The binder covers a patch of an IS200/IS605 family transposase from bacteria, made up of exposed β-strands, their neighboring loops and a helix near the C-terminus. Hydrophobic side chains and histidines line the strands, while the loops carry several charges.

Target: MAQDYRHSNTSVSLLNYHFVWIVRRRRKLLEGTVDDRLKALIYQAVKEIDCEVIALETHYDHVHLFVNTHPRLAPYQVMHKVKGFTAHALRAEYPWLKTKLPSLWTRSYFVSTAGNVSGDTIKRYVEEQKSR

Starting nanobody: QVQLQESGGGLVQAGGSLRLSCAASGSLSEDYFMGWYRQAPGKQREFVAISVTDSTVYAGSVKGRFTISRDNAKNTVYLQMNSLEPEDTAVYYCNVIDDNGEYWGQGTQVTVSA

Predicted starting complex, target first:
């Protein structure tokens, strides 16, 4: 077996999460310039917590984010940063979002670990879902 | 509150197929995730598939063999499992996440004989 299970520092440094979360009330707002800007903001938010985006795709009313994380960050901390940062910035840059929705994102999210999956495999998985 | 009712498990030979169903009843928020996890003997519970809005997510080990589908009118999720292998043997759990909480079914046994 790989040393991931027997050497916590090594296995923790390879910890990858797959997050999925939804635009409030499933509004299809992630398109055009809003979508472009959201993606840029997600990269910035992830960098500010010293993490790395592996893959990022948006699908009009929801987001798929694959991210390599630090061992000290729990999934909820990553989501708190990403959702908070992006919602604040987008609503400031697109004020109509404030009148359209009470909040940009739902409170819930999906997360799964992807620690044993290579970056290429993760990217393919997300890309295949776009074809739907 | 929210109750999950699973069905469709059973014994099948390798190469065979099964279809699992899970119906959610009770008060769900508008925005929820429905999906499947599984736990093999002596292993931790692992992700299988979820359905969210018009998107699906699969674990790598089942991609191409399993298909999740959802009937929003019935708050029901299905897992079509094809080309089953002995390694797919596990208790399969239905899972729902909404803004109010996370809910689990009691599980349904799937056994794949060689």
């Amino acid at each position: 077996m790989a040393q991931d299970y027997r050497h916590s520092n090594t296995s923790v440094s390879l910890l990858n999460y797959h997050f999925v979360w939804i635009v409030r009330r499933r509004r299809k707002l992630l398109e055009g310039t809003v979508d472009d800007r959201l993606k840029a903001l997600i990269y910035q938010a992830v960098k500010e917590i010293d993490c790395e985006v592996i893959a990022l795709e948006t699908h009009y009313d929801h987001v798929h984010l694959f991210v390599n994380t630090h061992p000290r960050l729990a999934p909820y901390q990553v989501m708190h940063k990403v959702k908070g940062f992006t919602a604040h910035a987008l609503r400031a840059e697109y004020p109509w979002l404030k009148t359209k929705l009470p909040s940009l994102w739902t409170r819930s999210y999906f997360v799964s670990t992807a620690g044993n999956v290579s970056g290429d495999t993760i990217k393919r998985y997300v890309e295949e879902q776009k074809s739907r | 509150q929210v109750q999950l009712q699973e069905s469709g498990g059973g014994l099948v030979q390798a190469g065979g197929s099964l279809r699992l169903s899970c119906a959610a009843s009770g008060s769900l928020s508008e925005d929820y995730f429905m999906g499947w996890y599984r736990q093999a003997p002596g292993k931790q519970r692992e992700f299988v598939a979820i359905s969210v809005t018009d998107s699906t997510v699969y674990a790598g080990s089942v991609k191409g063999r399993f298909t999740i589908s959802r009937d929003n009118a019935k708050n029901t999720v299905y897992l079509q499992m094809n080309s089953l292998e002995p390694e797919d043997t596990a208790v399969y759990y239905c899972n729902v996440i909404d803004d109010n909480g996370e809910y689990w079914g009691q599980g349904t046994q799937v056994t794949v004989s060689a």

Structures and outcomes here are all computed, so experiments could tell a different story. Residues are numbered sequentially along each chain, without an antibody numbering scheme.

At the start, the nanobody's CDR1 reaches the target loop around Arg25, CDR2 runs between target Asp61 and Gln129, and CDR3 meets target Thr106 and Arg107. Swap positions always refer to the binder, and each mutant is compared with the parent, meaning the best design so far.

## Mutant 1: positions 33 and 55

Swapping Phe33 to Trp and Ser55 to Arg scores far below the parent, with no reliable binding pose. Phe33 normally rests against target Val20, Ile22, Ser108, Tyr109 and Phe110, while Ser55 hydrogen bonds to target His62 and His64. Both replacements are larger, so crowding at either site is plausible.

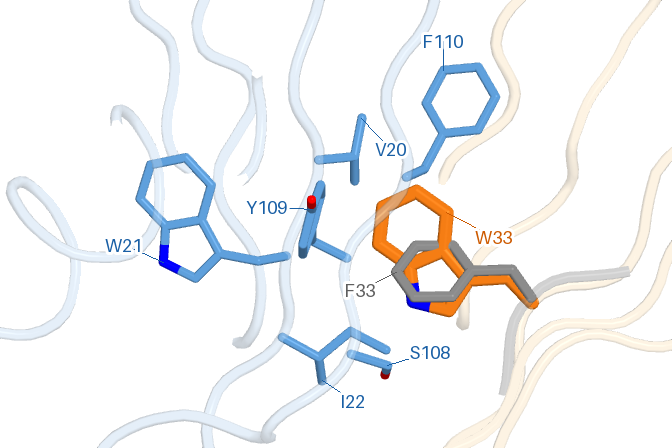
Phe33 to Trp overlaid on the parent's pose near target Val20, Ile22 and Phe110, with the old side chain gray, the new one orange and target residues blue. Throughout, dashed lines are the polar contacts of just the one model drawn; only those that persist from model to model count as bonds in the text.

## Mutant 2: positions 55 and 56

Ser55 to Thr with Thr56 to Ser leaves predicted affinity about level. Thr55 keeps a hydroxyl and the hydrogen bond to target His62, but loses the one to His64. Ser56 gives up a backbone bond to target Gln129. These small polar exchanges seem tolerable together, and the parent stays.

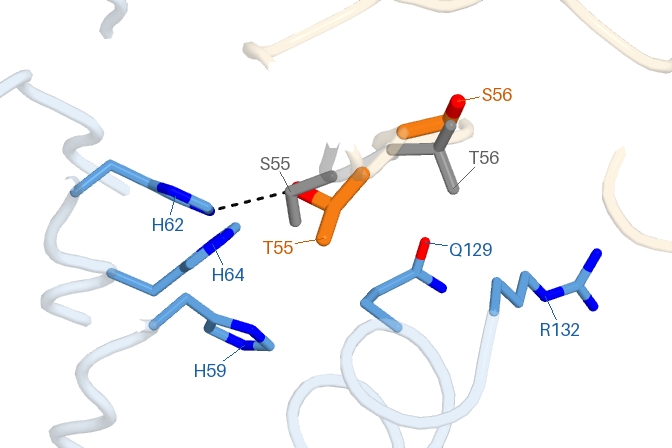
Ser55 to Thr and Thr56 to Ser beside target His62, His64 and Gln129.

## Mutant 3: positions 33 and 55

With Phe33 to Leu and Ser55 to Leu, predicted affinity falls sharply and the model cannot place the binder confidently. Leucine lacks the flat ring that spans the target's hydrophobic patch at 33, and it cannot supply the hydroxyl bonds to the target histidines at 55. Either loss could be responsible.

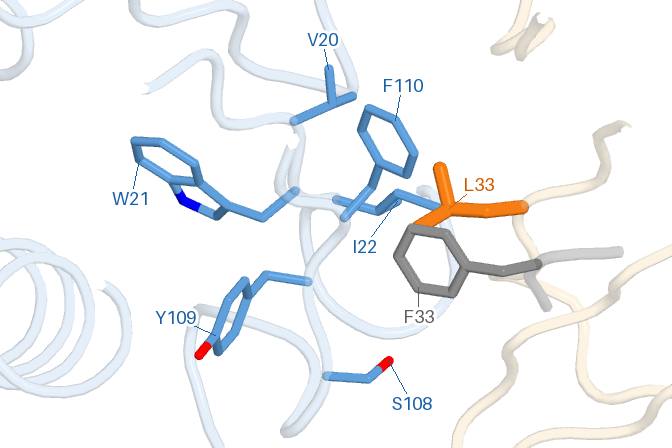
Phe33 to Leu with target Val20, Ile22, Tyr109 and Phe110.

## Mutant 4: positions 54 and 97

The mutant carrying Asp54 to Glu and Ile97 to Asp scores below the parent. Glu54 trades an uncomfortable closeness to target Asp61 for a salt bridge with target Lys28, which looks helpful. Asp97, like the isoleucine, only grazes target Ser108 and Tyr109. These contacts don't explain the drop.

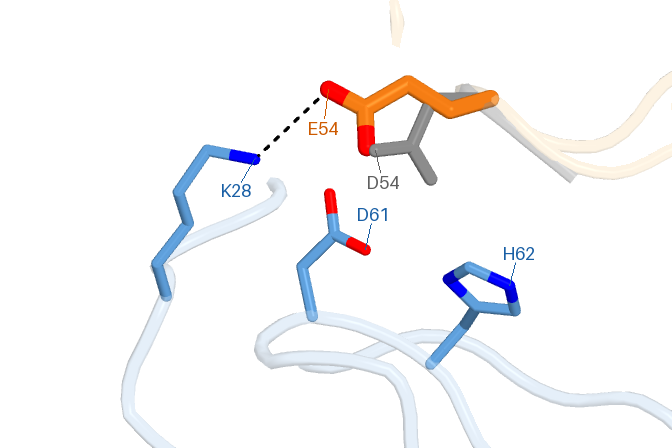
Asp54 to Glu near target Lys28, Asp61 and His62.

## Mutant 5: positions 28 and 29

Changing Leu28 to Ile and Ser29 to Asp makes little difference to predicted affinity. Neither CDR1 position holds a lasting contact with the target before or after, which probably explains why the added charge goes unnoticed. The parent is kept.

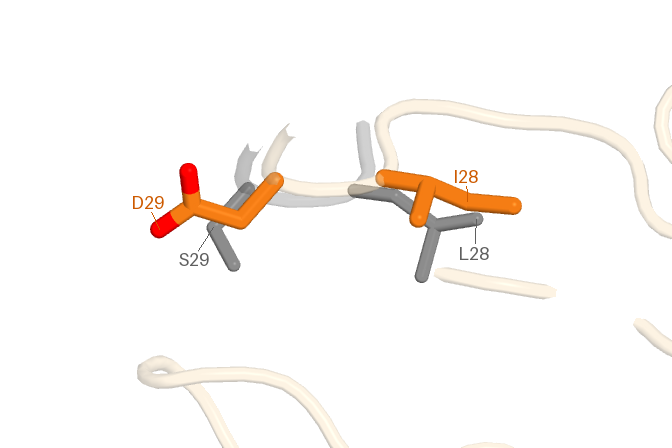
Leu28 to Ile and Ser29 to Asp, with no target residue near enough to draw.

## Mutant 6: positions 33 and 50

Phe33 to Val plus Ile50 to Tyr lands far below the parent and yields no dependable pose. Both original side chains lean on target Phe110. Valine may leave a gap there, and tyrosine may be too bulky. Three different replacements for Phe33 have now fared badly, though always alongside another swap.

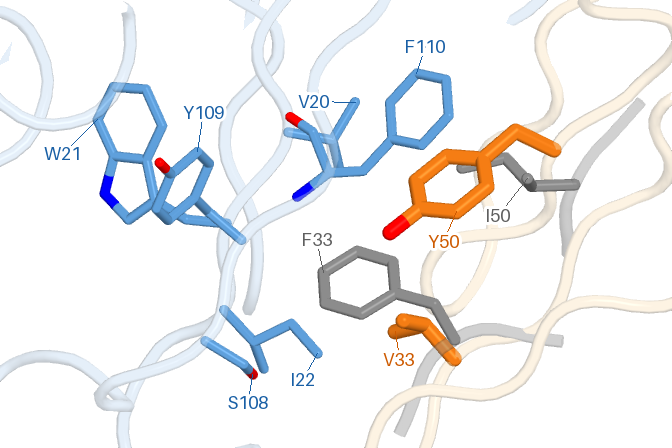
Phe33 to Val and Ile50 to Tyr, overlaid on the parent's pose near target Val20, Ile22 and Phe110.

## Mutant 7: positions 50 and 98

Predicted affinity falls when Ile50 goes to Asn and Asp98 to Phe. Asn50 still touches target Phe110, but a polar amide is probably a poorer partner for that ring than a hydrocarbon. Position 98 merely brushes target Ser108 either way, although an indirect effect on CDR3 is possible.

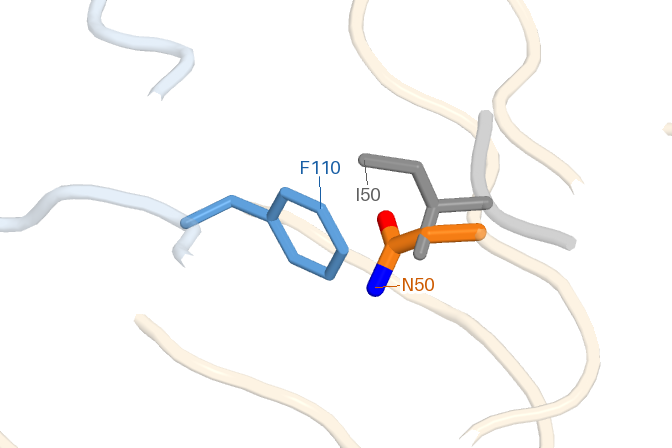
Ile50 to Asn next to target Phe110.

## Mutant 8: positions 56 and 97

Thr56 to Leu together with Ile97 to Lys scores above the parent. Leu56 bonds to target Gln129 backbone to backbone, where threonine also used its main chain. Lys97 reaches the backbone of target Tyr109 with a hydrogen bond that isoleucine cannot make, and binder Thr53 picks up contact with target Ile22. The lysine's bond is an appealing explanation, but the swaps are not tested separately. Both carry forward into the new parent.

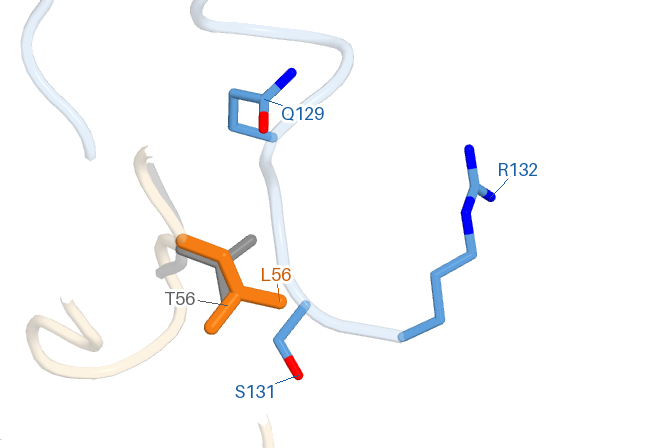
Thr56 to Leu alongside target Gln129, Ser131 and Arg132.

## Mutant 9: positions 30 and 99

Glu30 to Lys and Asp99 to Pro bring a steep fall in predicted affinity, and no trustworthy pose emerges. In this parent Glu30 hardly reaches target Arg26, whereas Asp99 hydrogen bonds with target Arg107 through both side chain and backbone. Proline has neither a carboxylate nor a backbone NH, making it the likelier cause, though Lys30 also puts positive charge near an arginine-rich loop.

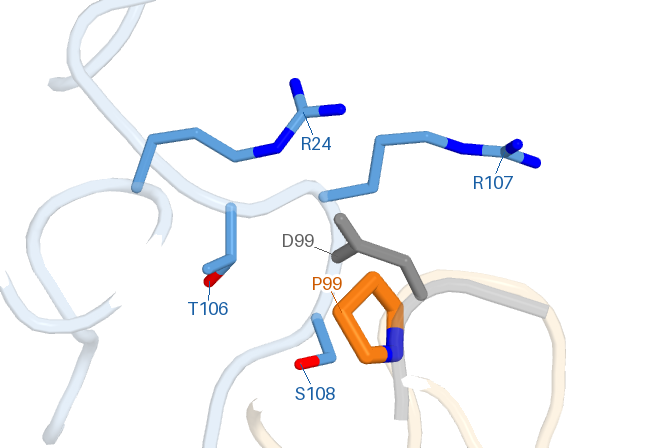
Asp99 to Pro overlaid on the parent's pose near target Arg24, Thr106, Arg107 and Ser108.

## Mutant 10: positions 54 and 58

Pairing Asp54 to Lys with Tyr58 to Gly scores below the parent. Position 54 escapes the like charge of target Asp61 but loses a backbone bond to target Ser131. Gly58 drops the backbone bond to target Tyr125, and binder Lys63 loses its salt bridge with target Glu128. A few contacts appear elsewhere, but glycine's flexibility may loosen this edge of the interface.

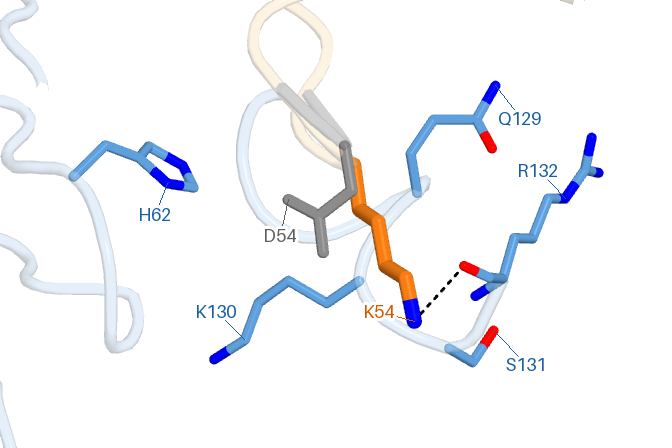
Asp54 to Lys near target Gln129, Lys130 and Ser131.

## Mutant 11: positions 50 and 53

With Ile50 to Leu and Thr53 to Arg, predicted affinity rises. Leu50 keeps the contact with target Phe110. Thr53 lay against target Ile22, Arg26 and Asp61 and hydrogen bonded to His62. Arg53 packs against all four, forms a salt bridge with Asp61 and bonds to the backbones of target Val23 and Asp61.

That network plausibly outweighs the nearby positive charge of target Arg26 and some lost packing by binder Val52, although Leu50 may contribute too. This mutant becomes the parent.

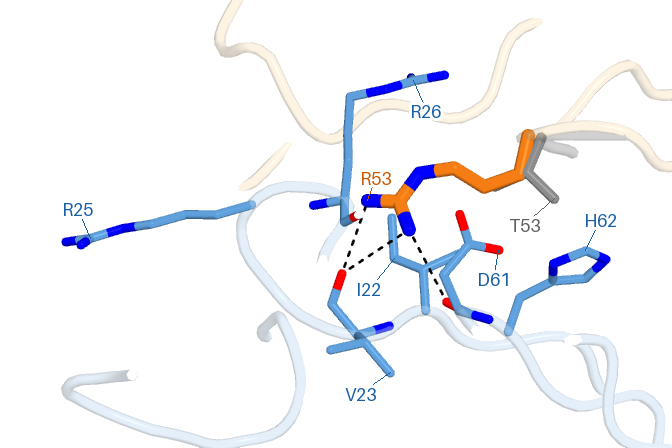
Thr53 to Arg among target Ile22, Val23, Arg26, Asp61 and His62.

## Mutant 12: positions 50 and 58

Leu50 to Pro combined with Tyr58 to His scores well below the parent, leaving the pose unresolved. Leu50 had been resting on target Phe110, and the backbone of Tyr58 bonding to target Tyr125. Histidine could in principle keep that bond, so suspicion leans toward proline distorting the strand leading into CDR2.

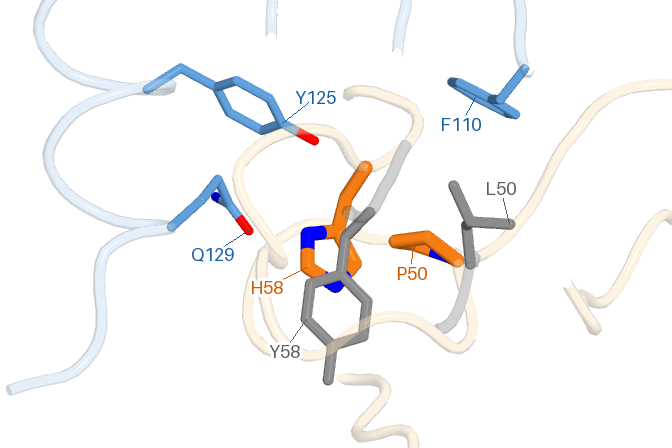
Tyr58 to His and Leu50 to Pro, overlaid on the parent's pose near target Phe110, Tyr125 and Gln129.

## Mutant 13: positions 53 and 99

Swapping Arg53 to Tyr and Asp99 to Ser sends predicted affinity far down, with no credible pose. In the parent, Arg53 pairs with target Asp61, and Asp99 now pairs with target Arg24 as well as bonding to Arg107. Neutral replacements can form neither salt bridge, so both may share the blame.

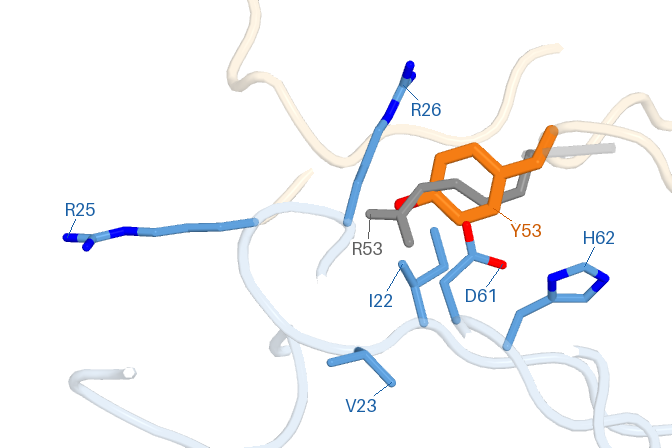
Arg53 to Tyr with target Ile22, Arg26, Asp61 and His62.

## Mutant 14: positions 50 and 53

Leu50 to Tyr with Arg53 to Thr scores far below the parent. Thr53 still touches target Ile22 and Arg26, but the salt bridge and hydrogen bonds are gone. Tyr50 contacts target Phe110, while binder Phe33 loses both that residue and target Val20. Since threonine served at 53 in earlier parents, the size of the fall suggests that Tyr50 also hurts, perhaps by displacing Phe33.

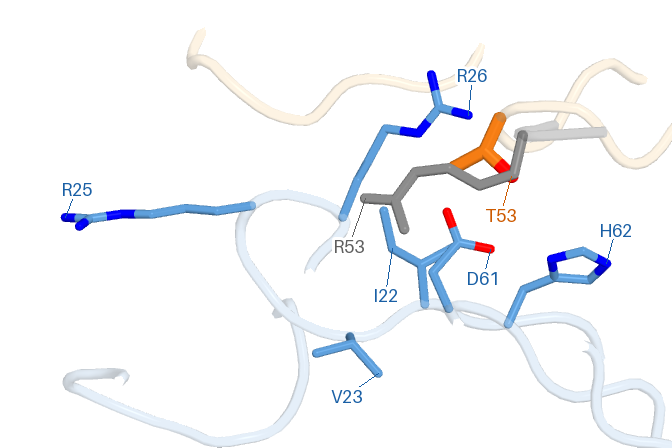
Arg53 to Thr near target Ile22, Val23, Arg26 and Asp61.

## Mutant 15: positions 31 and 99

A large fall in predicted affinity follows Asp31 to Asn and Asp99 to Lys, and the binder's placement becomes uncertain. Asp31 had touched target Arg24 and Thr106 and bonded to the backbones of Arg25 and Arg26, while Asp99 held the Arg24 salt bridge. Removing two negative charges and adding a positive one probably suits this basic surface badly.

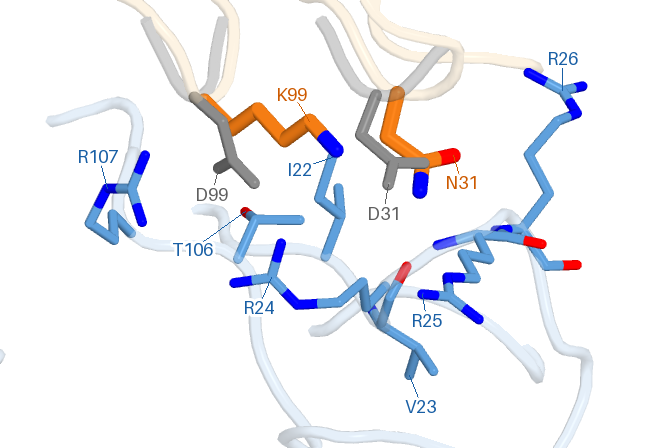
Asp31 to Asn and Asp99 to Lys, overlaid on the parent's pose near target Arg24, Arg25, Arg26 and Arg107.

## Mutant 16: positions 58 and 98

Tyr58 to Val and Asp98 to Glu score above the parent. The backbone of Val58 keeps the bond to target Tyr125 and adds one to Gln129. Binder Asp54 and Leu56 regain backbone bonds with target Ser131 and Gln129 respectively, though Arg53 loses its bond to the Asp61 backbone. Glu98, like the aspartate, only skims target Ser108. Valine favors an extended backbone and may help seat this stretch, but its effect is not isolated. Both swaps are kept.

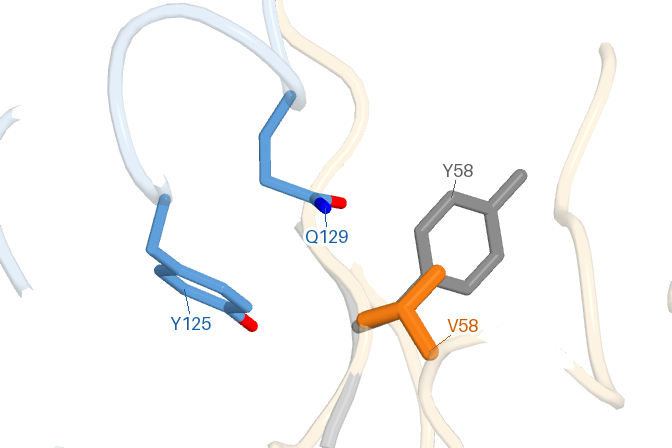
Tyr58 to Val beside target Tyr125 and Gln129.

## What the target wants

Mutant 16 is the best design overall, scoring far above the start with a confidently predicted interface. It carries Leu50, Arg53, Leu56, Val58, Lys97 and Glu98.

Final nanobody: QVQLQESGGGLVQAGGSLRLSCAASGSLSEDYFMGWYRQAPGKQREFVALSVRDSLVVAGSVKGRFTISRDNAKNTVYLQMNSLEPEDTAVYYCNVKEDNGEYWGQGTQVTVSA

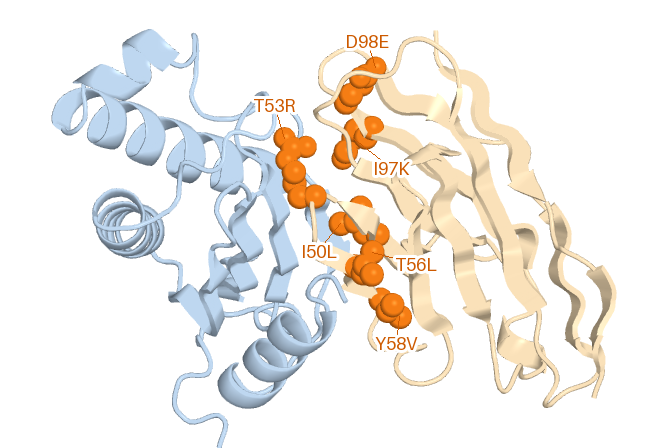
The final complex, with the target pale blue, the binder pale orange and side chains that differ from the start as orange spheres.

Every swap came with a partner, so single-position preferences are inferences. The predictions favor a hydrophobic center: binder Phe33 across target Val20, Ile22 and Phe110, with Phe47 and an aliphatic residue at 50 also against Phe110. Around it they favor matched charges, with binder Asp31 and Asp99 facing the target's arginine-rich loops, Arg53 reaching target Asp61, and Lys63 meeting target Glu128.

Position 55 appears to suit a small hydroxyl side chain beside target His62 and His64, and 97 a long hydrogen bond donor that reaches the backbone of target Tyr109. Binder positions 54, 56 and 58 hold the target's C-terminal stretch mainly through backbone bonds, with Leu56 and Val58 in the favored combination and Val57 packed against target His18 and Tyr125.

The predictions argue against resizing Phe33, putting Tyr, Asn or Pro at 50, adding bulk at 55, placing glycine at 58, or removing the acid at 99.